User: The target is a polyisoprenoid-binding protein from Flavobacteriales, possibly just one domain of it: MLFFYQKLKIMNYMKFLTIAFFFLATIAFAQNEPSVPTWSADVSHSNLGFKVKHKAISYTVGDFRDFDLTVQTPNGESFENATIKMIIQTGSINTANESRDKHLCGPDFFDATPYPQITFTSKKIRLKEGNNYEVLGDLSMHGVTKELTLFMVHNGTVKTRRGNELAGLYFSTTFKRSDFNIGEEMPTTVVADEIELNAEIEIVKQ

The starting binder is a nanobody: DVQLVESGGGLVQPGGSLRLSCAASESISSFSLMAWYRQGPGEQRELVAVIFRDGFTEYADSVKGRFTISRDNAKNMVYLLMSNLRPEDTAVYYCNRSDKSPWGQGTQVTVSS

Backbone model:
């Protein structure tokens, strides 16, 4: 009778040690996973701009006032092999003309009610020359998704006195509004088909 | 096809005013836009003004601040109020649905002293 109690105590102690070992191993594994450096846009120090050529009237220049940009840099020092995700609130469009901004959000252009967001998701980022990159990704706008290339310049990285790490990025591309069914009734002789995107984005390492 | 008939042209002195009218044969309320064009002697037809169904307007730089486009959907009418007219405004004026409909005969505007 006494020997059975001692064996049972030893078995329970071995089971407890096995559970404690698996728990310690899972903690050690989780602590050894490196976090991917992640950056977010500082919208207050950024401008997400566009312009369209008016062949008979003038240029229209605007920006989007509400957006998020997230960048992940697995290599830490280079934006090569980084990921970029941008989410733009279509209703934040600003051309310094309230009537035009309402019109651009309407059914004939962006149709912001059913399509409240424009998104870009990167697929591949290549270093080209110096601090110039090509960003291949998917632009989703007005219910249409198209692959395009953004040209990106890394203007520099600084560390502030408060210890924040900031980087400046410049993005540029052109796309056709007809590829996204935007303003289909508007003749291209009045409002050009080609849209220029230019963005000056300050990102902050999280 | 929509039939479009322009009227209200005439001879006017520099600095004068005219109001052009465009009568449509069917409802214009669902059209995305309506526009006025003009063609001077030996010139290509050019856009003058556009009005969208939501009321938004755009103008050629040469007429901005002098011309006003408007529409009356209940009457199927589009208007062009022209003020401070100049000799270079001399042309045949046409209305159209963004060049997708047949052109009417237009209405002649002549600005001379």
């Amino acid at each position: 009778m006494l020997f059975f109690y001692q064996k049972l105590k030893i078995m329970n102690y071995m089971k407890f040690l096995t559970i404690a070992f698996f728990f310690l191993a899972t903690i050690a594994f989780a602590q050894n996973e490196p976090s991917v450096p992640t950056w977010s846009a500082d919208v207050s120090h950024s401008n997400l701009g566009f312009k369209v050529k008016h062949k008979a009237i003038s240029y229209t220049v605007g920006d989007f006032r509400d957006f998020d940009l997230t960048v992940q840099t697995p290599n830490g020092e280079s934006f090569e092999n980084a990921t970029i995700k941008m989410i733009i609130q279509t209703g934040s469009i600003n051309t310094a003309n309230e009537s035009r901004d309402k019109h651009l959000c309407g059914p004939d252009f962006f149709d912001a009610t059913p399509y409240p967001q424009i998104t870009f998701t990167s697929k591949k980022i290549r270093l080209k020359e110096g601090n110039n990159y090509e960003v291949l990704g998917d632009l989703s706008m007005h219910g249409v998704t198209k692959e395009l290339t953004l040209f990106m310049v890394h203007n520099g990285t600084v560390k502030t006195r408060r210890g924040n790490e900031l980087a400046g990025l410049y993005f540029s591309t052109t796309f056709k509004r007809s590829d996204f069914n935007i303003g289909e009734e508007m003749p291209t002789t009045v409002v050009a088909d080609e849209i220029e995107l230019n963005a000056e984005i300050e990102i902050v390492k999280q | 096809d929509v039939q479009l008939v322009e009227s209200g042209g005439g001879l006017v002195q520099p600095g004068g005013s005219l109001r052009l009218s465009c009568a449509a044969s069917e409802s214009i309320s669902s059209f995305s836009l309506m526009a006025w064009y003009r063609q001077g002697p030996g010139e290509q037809r050019e856009l003058v003004a556009v009005i969208f169904r939501d009321g938004f307007t755009e103008y050629a730089d040469s007429v901005k601040g002098r011309f006003t486009i408007s529409r009356d959907n209940a009457k199927n009418m589009v208007y062009l109020l022209m003020s401070n007219l100049r000799p270079e405004d001399t042309a045949v004026y046409y209305c159209n649905r963004s060049d997708k409909s047949p052109w009417g005969q237009g209405t002649q505007v002549t600005v001379s002293s």

How does it sit?

Reply: All structures here are models, so every effect on binding is a prediction rather than a measurement. Numbering is sequential along each chain, not by an antibody scheme.

The binder's CDR2 meets a target helix: Phe56 lies against Ser99, Arg100 and His103, while Phe52 and Asp54 also touch His103. Nearby, binder Arg53 forms a salt bridge with target Asp108. CDR1, CDR3 and framework Leu47 meet a target loop running from Glu185 to Val190.

User: What does Lys100→Asp in the binder's CDR3 do?

Reply: Predicted affinity rises sharply, making this design the running best. Lysine only grazes target Glu184 and Glu185, and aspartate makes no lasting contact, but the binder shifts. Its Ser32 gains a hydrogen bond to the target's Glu185 backbone and touches Met186, its Leu33 moves from Met186 to Val190, and its Arg97 loses a salt bridge to Glu185. The benefit may come from this reseating, since the aspartate's own contacts don't explain it.

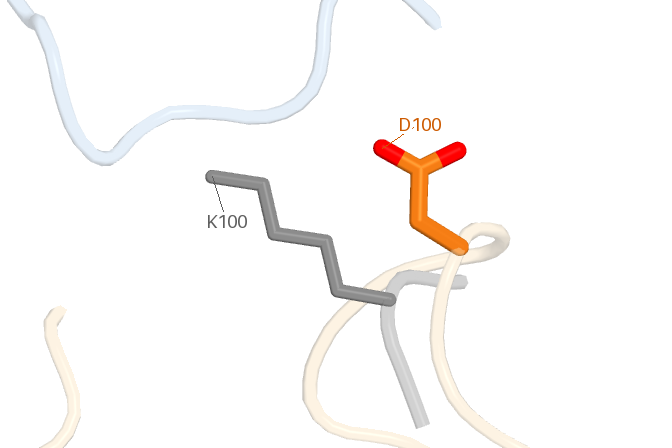
Lys100→Asp, with the old binder overlaid on the new pose, the old side chain gray and the new orange; target residues, blue in close-ups, are too distant to appear. Here and below, any dashes link polar atoms that lie close in one sampled model; the description keeps to bonds found in a majority of the models.

User: With Asp100 in place, what about Leu33→Trp in CDR1?

Reply: The mutation is computed to be strongly unfavorable. Leucine rests on target Pro187 and Val190. Tryptophan keeps Pro187 and hydrogen-bonds to the Glu185 backbone, but leaves Val190. Binder Ser32 loses its backbone bond and Met186 contact, and binder Arg53 loses a salt bridge to Glu185. The bulky ring probably disturbs its neighbors.

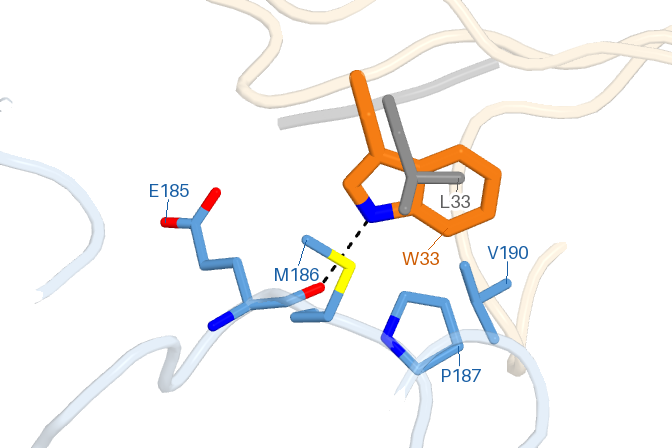
Leu33→Trp beside target Glu185, Met186, Pro187 and Val190.

User: And Asp54→Phe in CDR2?

Reply: It is predicted to diminish binding greatly. Aspartate touches and hydrogen-bonds to target His103, whereas the phenylalanine design has no reliable placement. A phenyl ring cannot replace that hydrogen bond, which may be the reason.

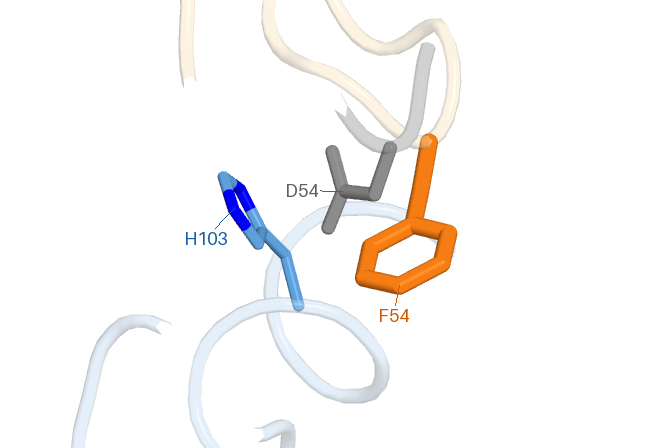
Asp54→Phe beside target His103.

User: How does Asp99→Pro in CDR3 fare?

Reply: Predicted affinity rises, and Pro99 joins Asp100 in the running best. Aspartate touches and hydrogen-bonds to target Thr189. Proline gives up the bond but lies against both Thr189 and Val190, while binder Leu47 leaves Val190. Its nonpolar ring plausibly suits this surface and may steady CDR3 by restricting the backbone.

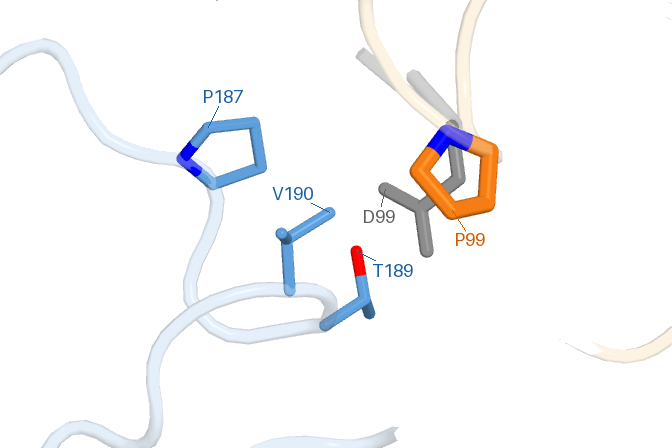
Asp99→Pro near target Pro187, Thr189 and Val190.

User: What happens with Ser32→Asp in CDR1?

Reply: Predicted affinity falls steeply. Serine nestles against target Glu185 and Met186 and bonds to the Glu185 backbone; with aspartate, the models settle on no convincing pose. Repulsion from that glutamate is a likely cause.

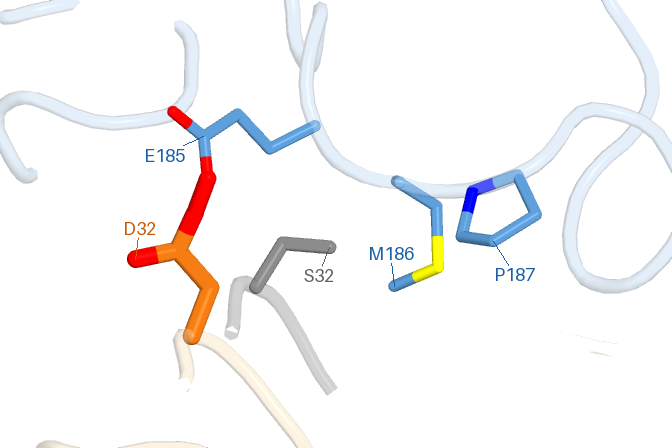
Ser32→Asp near target Glu185, Met186 and Pro187.

User: And Ser32→Thr?

Reply: This too is computed to be highly unfavorable. Threonine touches target Asp108 and Glu185 and hydrogen-bonds to Glu185, but serine's backbone bond and Met186 contact disappear. Binder Leu33 and Ser98 come off target Pro187, and binder Pro99 moves there from Thr189. The added methyl branch seems to upset the fit along the loop.

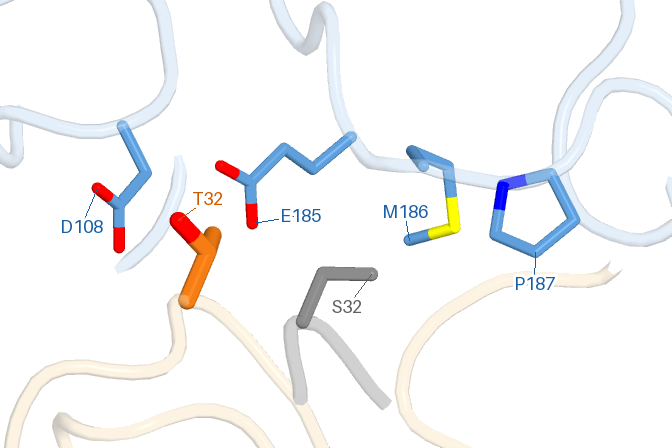
Ser32→Thr near target Asp108, Glu185, Met186 and Pro187.

User: What about Ser98→Ile in CDR3?

Reply: The mutation is predicted to diminish binding substantially. Both side chains touch target Pro187, but isoleucine shifts the pose. Binder Leu33 loses Pro187, and binder Ser32 loses Met186 and trades its backbone bond for another hydrogen bond to Glu185. A new bond from binder Asp61 to target Ser58 does not make up the difference. Branching close to the backbone may be awkward here.

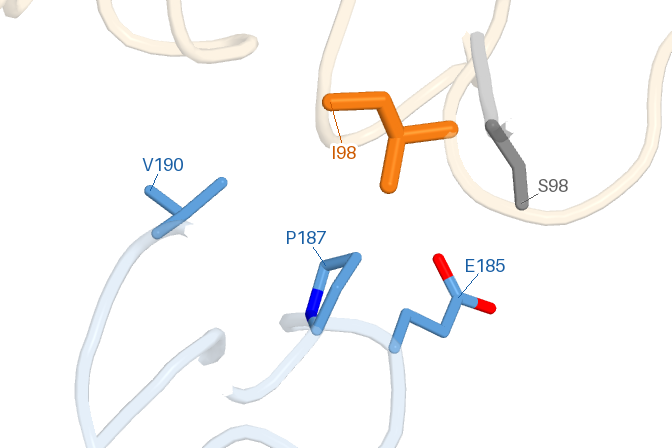
Ser98→Ile, with the old binder overlaid on the new pose, near target Glu185, Pro187 and Val190.

User: How does Phe56→Leu in CDR2 compare with the running best?

Reply: Predicted affinity falls a long way. Phenylalanine covers Ser99, Arg100 and His103 on the target helix, while leucine leaves the pose uncertain. Leucine is also hydrophobic, so the broad, flat ring probably matters.

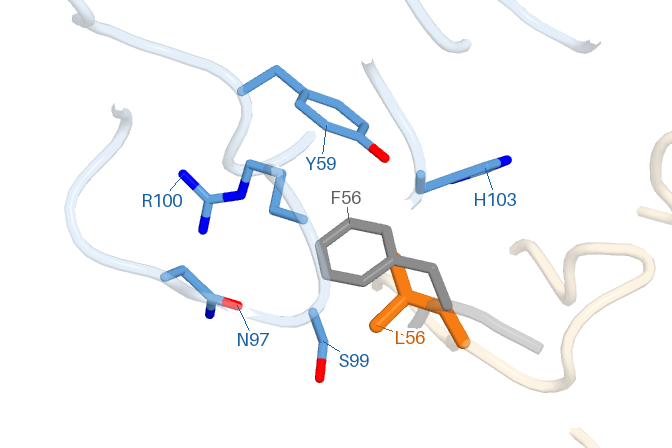
Phe56→Leu near target Asn97, Ser99, Arg100 and His103.

User: What does Phe52→Asn do, also in CDR2?

Reply: It is computed to be very unfavorable. In the running best, Phe52 touches target His103, Met186 and Val191, linking helix and loop. No dependable complex emerges with asparagine, which is presumably too small and polar for this largely hydrophobic spot.

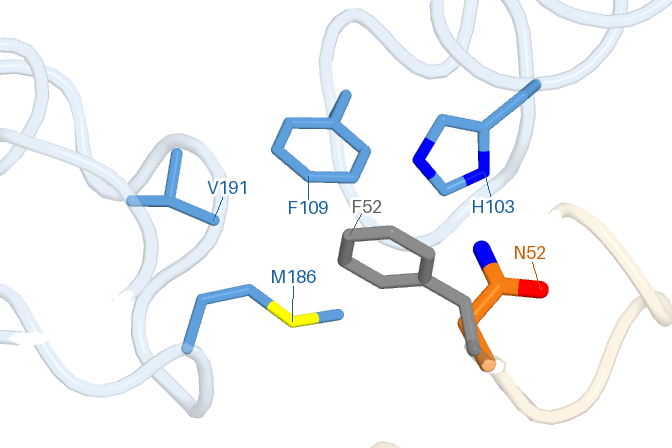
Phe52→Asn, overlaid on the earlier pose, among target His103, Phe109, Met186 and Val191.

User: And Phe52→Ile?

Reply: Predicted affinity again falls sharply, and the binder cannot be placed with confidence. Isoleucine keeps the hydrophobic character, but its shorter, branched shape may not span from target His103 to Met186 and Val191.

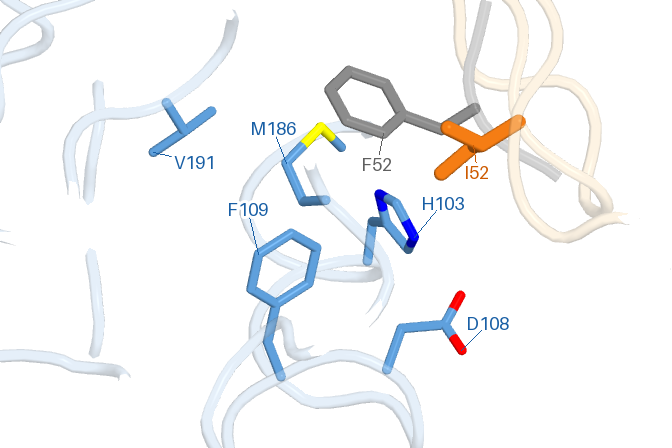
Phe52→Ile among target His103, Asp108, Phe109, Met186 and Val191.

User: What about Phe56→Asn?

Reply: This design is predicted to diminish binding severely. As with leucine, no trustworthy pose results. Neither replacement offers an aromatic face to lay against target Arg100 and His103, which could explain both results.

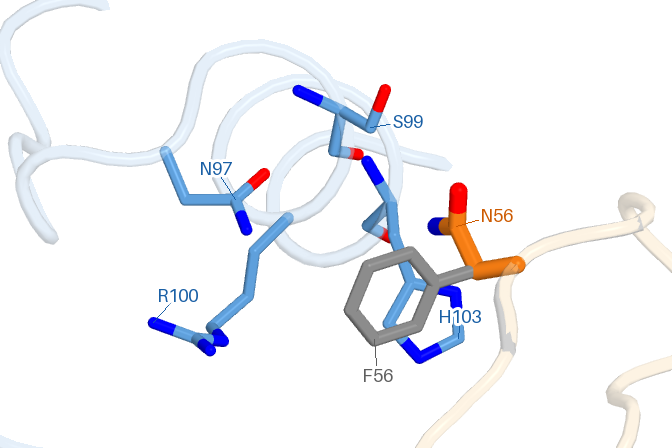
Phe56→Asn, overlaid on the earlier pose, near target Asn97, Ser99, Arg100 and His103.

User: How does Leu33→Lys in CDR1 fare?

Reply: It is computed to be strongly unfavorable. The lysine design finds no clear seat on the target. Leucine's partners, target Pro187 and Val190, are nonpolar and would offer little to a charged group drawn out of water.

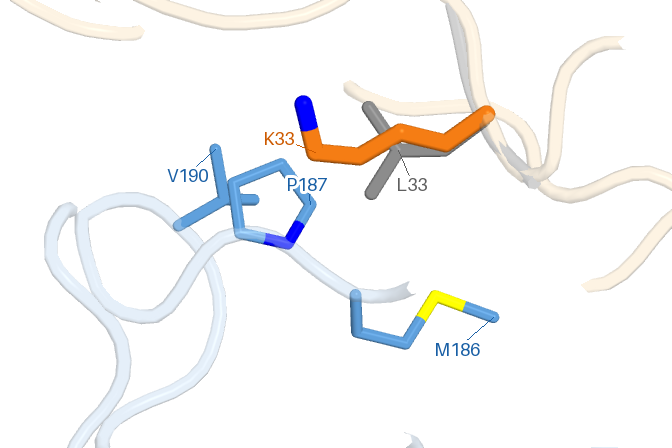
Leu33→Lys, overlaid on the earlier pose, near target Met186, Pro187 and Val190.

User: And Phe52→His?

Reply: Predicted affinity falls heavily, with the binder's position left in doubt. Histidine is aromatic but smaller and more polar than phenylalanine, so it probably suits target Met186 and Val191 less well.

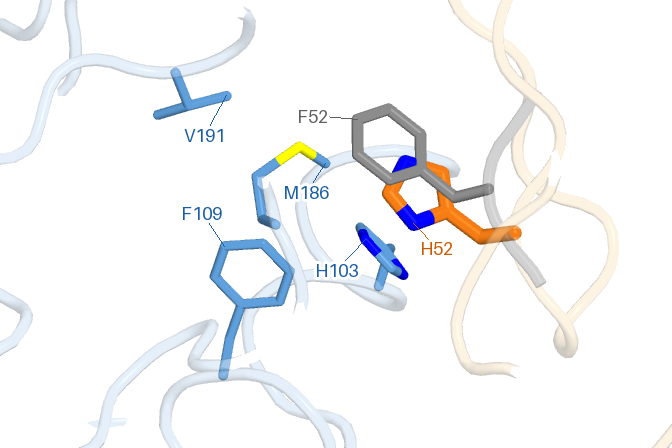
Phe52→His among target His103, Phe109, Met186 and Val191.

User: What happens with Pro99→Val in CDR3?

Reply: The mutation is predicted to diminish binding greatly. Valine keeps proline's contact with target Thr189 but loses Val190. That is a small change for so large an effect, suggesting that proline's shape or rigidity counts for more than being nonpolar.

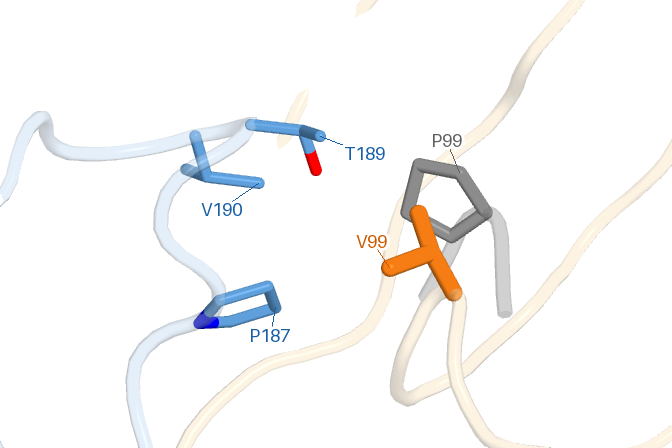
Pro99→Val near target Pro187, Thr189 and Val190.

User: What about Phe52→Tyr?

Reply: It is computed to be unfavorable, though less so than the other replacements there. Tyrosine still touches target His103 and Met186 but loses Val191, and binder Pro99 slips off target Val190. The ring seems to preserve much of the fit, while the hydroxyl may be poorly accommodated.

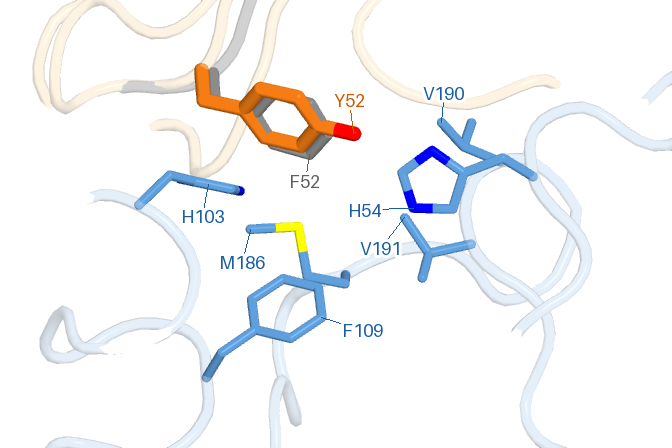
Phe52→Tyr among target His54, His103, Phe109, Met186, Val190 and Val191.

User: How does Ser32→Pro in CDR1 fare?

Reply: It is predicted to boost binding, and is carried into the running best. Proline keeps serine's packing against target Glu185 and Met186 but cannot donate the bond to the Glu185 backbone, and binder Pro99 loses target Val190. The contacts alone don't explain the gain; proline may hold CDR1 in a suitable shape.

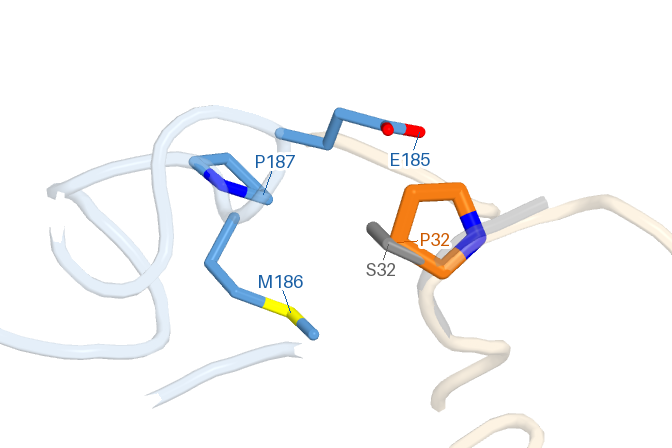
Ser32→Pro near target Glu185, Met186 and Pro187.

User: And Ser98→His in CDR3?

Reply: Predicted affinity is essentially unchanged, so the running best keeps serine. Histidine touches target Pro187 as serine does, and binder Pro99 now reaches it too. Size alone therefore seems unlikely to explain the isoleucine result.

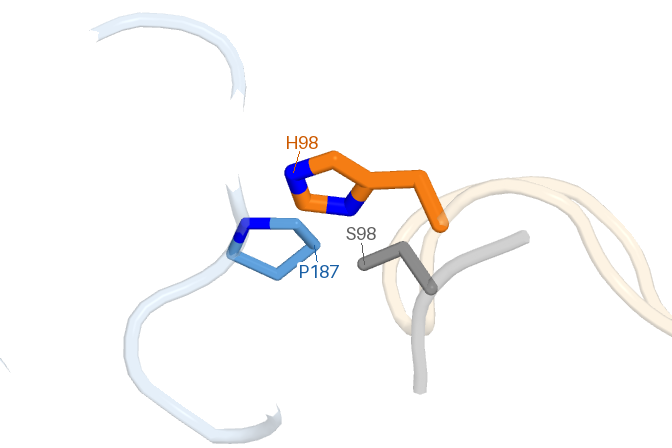
Ser98→His beside target Pro187.

User: Which design is best overall?

Reply: The one combining Lys100→Asp, Asp99→Pro and Ser32→Pro. Its modeled interface is confident, and its predicted affinity is far above that of the start: DVQLVESGGGLVQPGGSLRLSCAASESISSFPLMAWYRQGPGEQRELVAVIFRDGFTEYADSVKGRFTISRDNAKNMVYLLMSNLRPEDTAVYYCNRSPDSPWGQGTQVTVSS

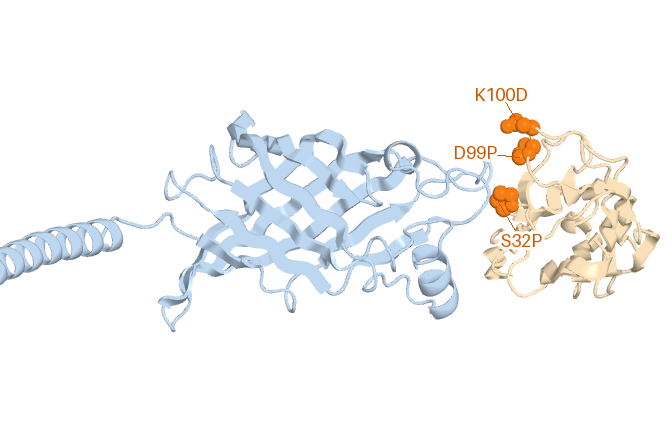
The final complex, with the target pale blue, the binder pale orange and the side chains that differ from the start as orange spheres.

User: What does this target want from a binder?

Reply: In CDR2, the predictions favor phenylalanine at 52, between target His103, Met186 and Val191, and at 56, against the target helix. They also favor Asp54 as a hydrogen-bond partner for target His103. Binder Arg53 forms salt bridges with target Asp108 and Glu185, and binder Glu58 with target Arg100, though neither position is tested by mutation.

Along the target loop, the predictions favor leucine at binder position 33, on Met186, Pro187 and Val190, with prolines at 32 and 99. Position 98 accepts serine or histidine, and aspartate is preferred to lysine at 100, apparently for indirect reasons.

They disfavor every tested replacement of the two phenylalanines, phenylalanine at 54, bulk or positive charge at 33, aspartate at 32, and the β-branched residues tried at 32, 98 and 99. Overall, close-fitting shapes appear to matter more along this loop than any single hydrogen bond.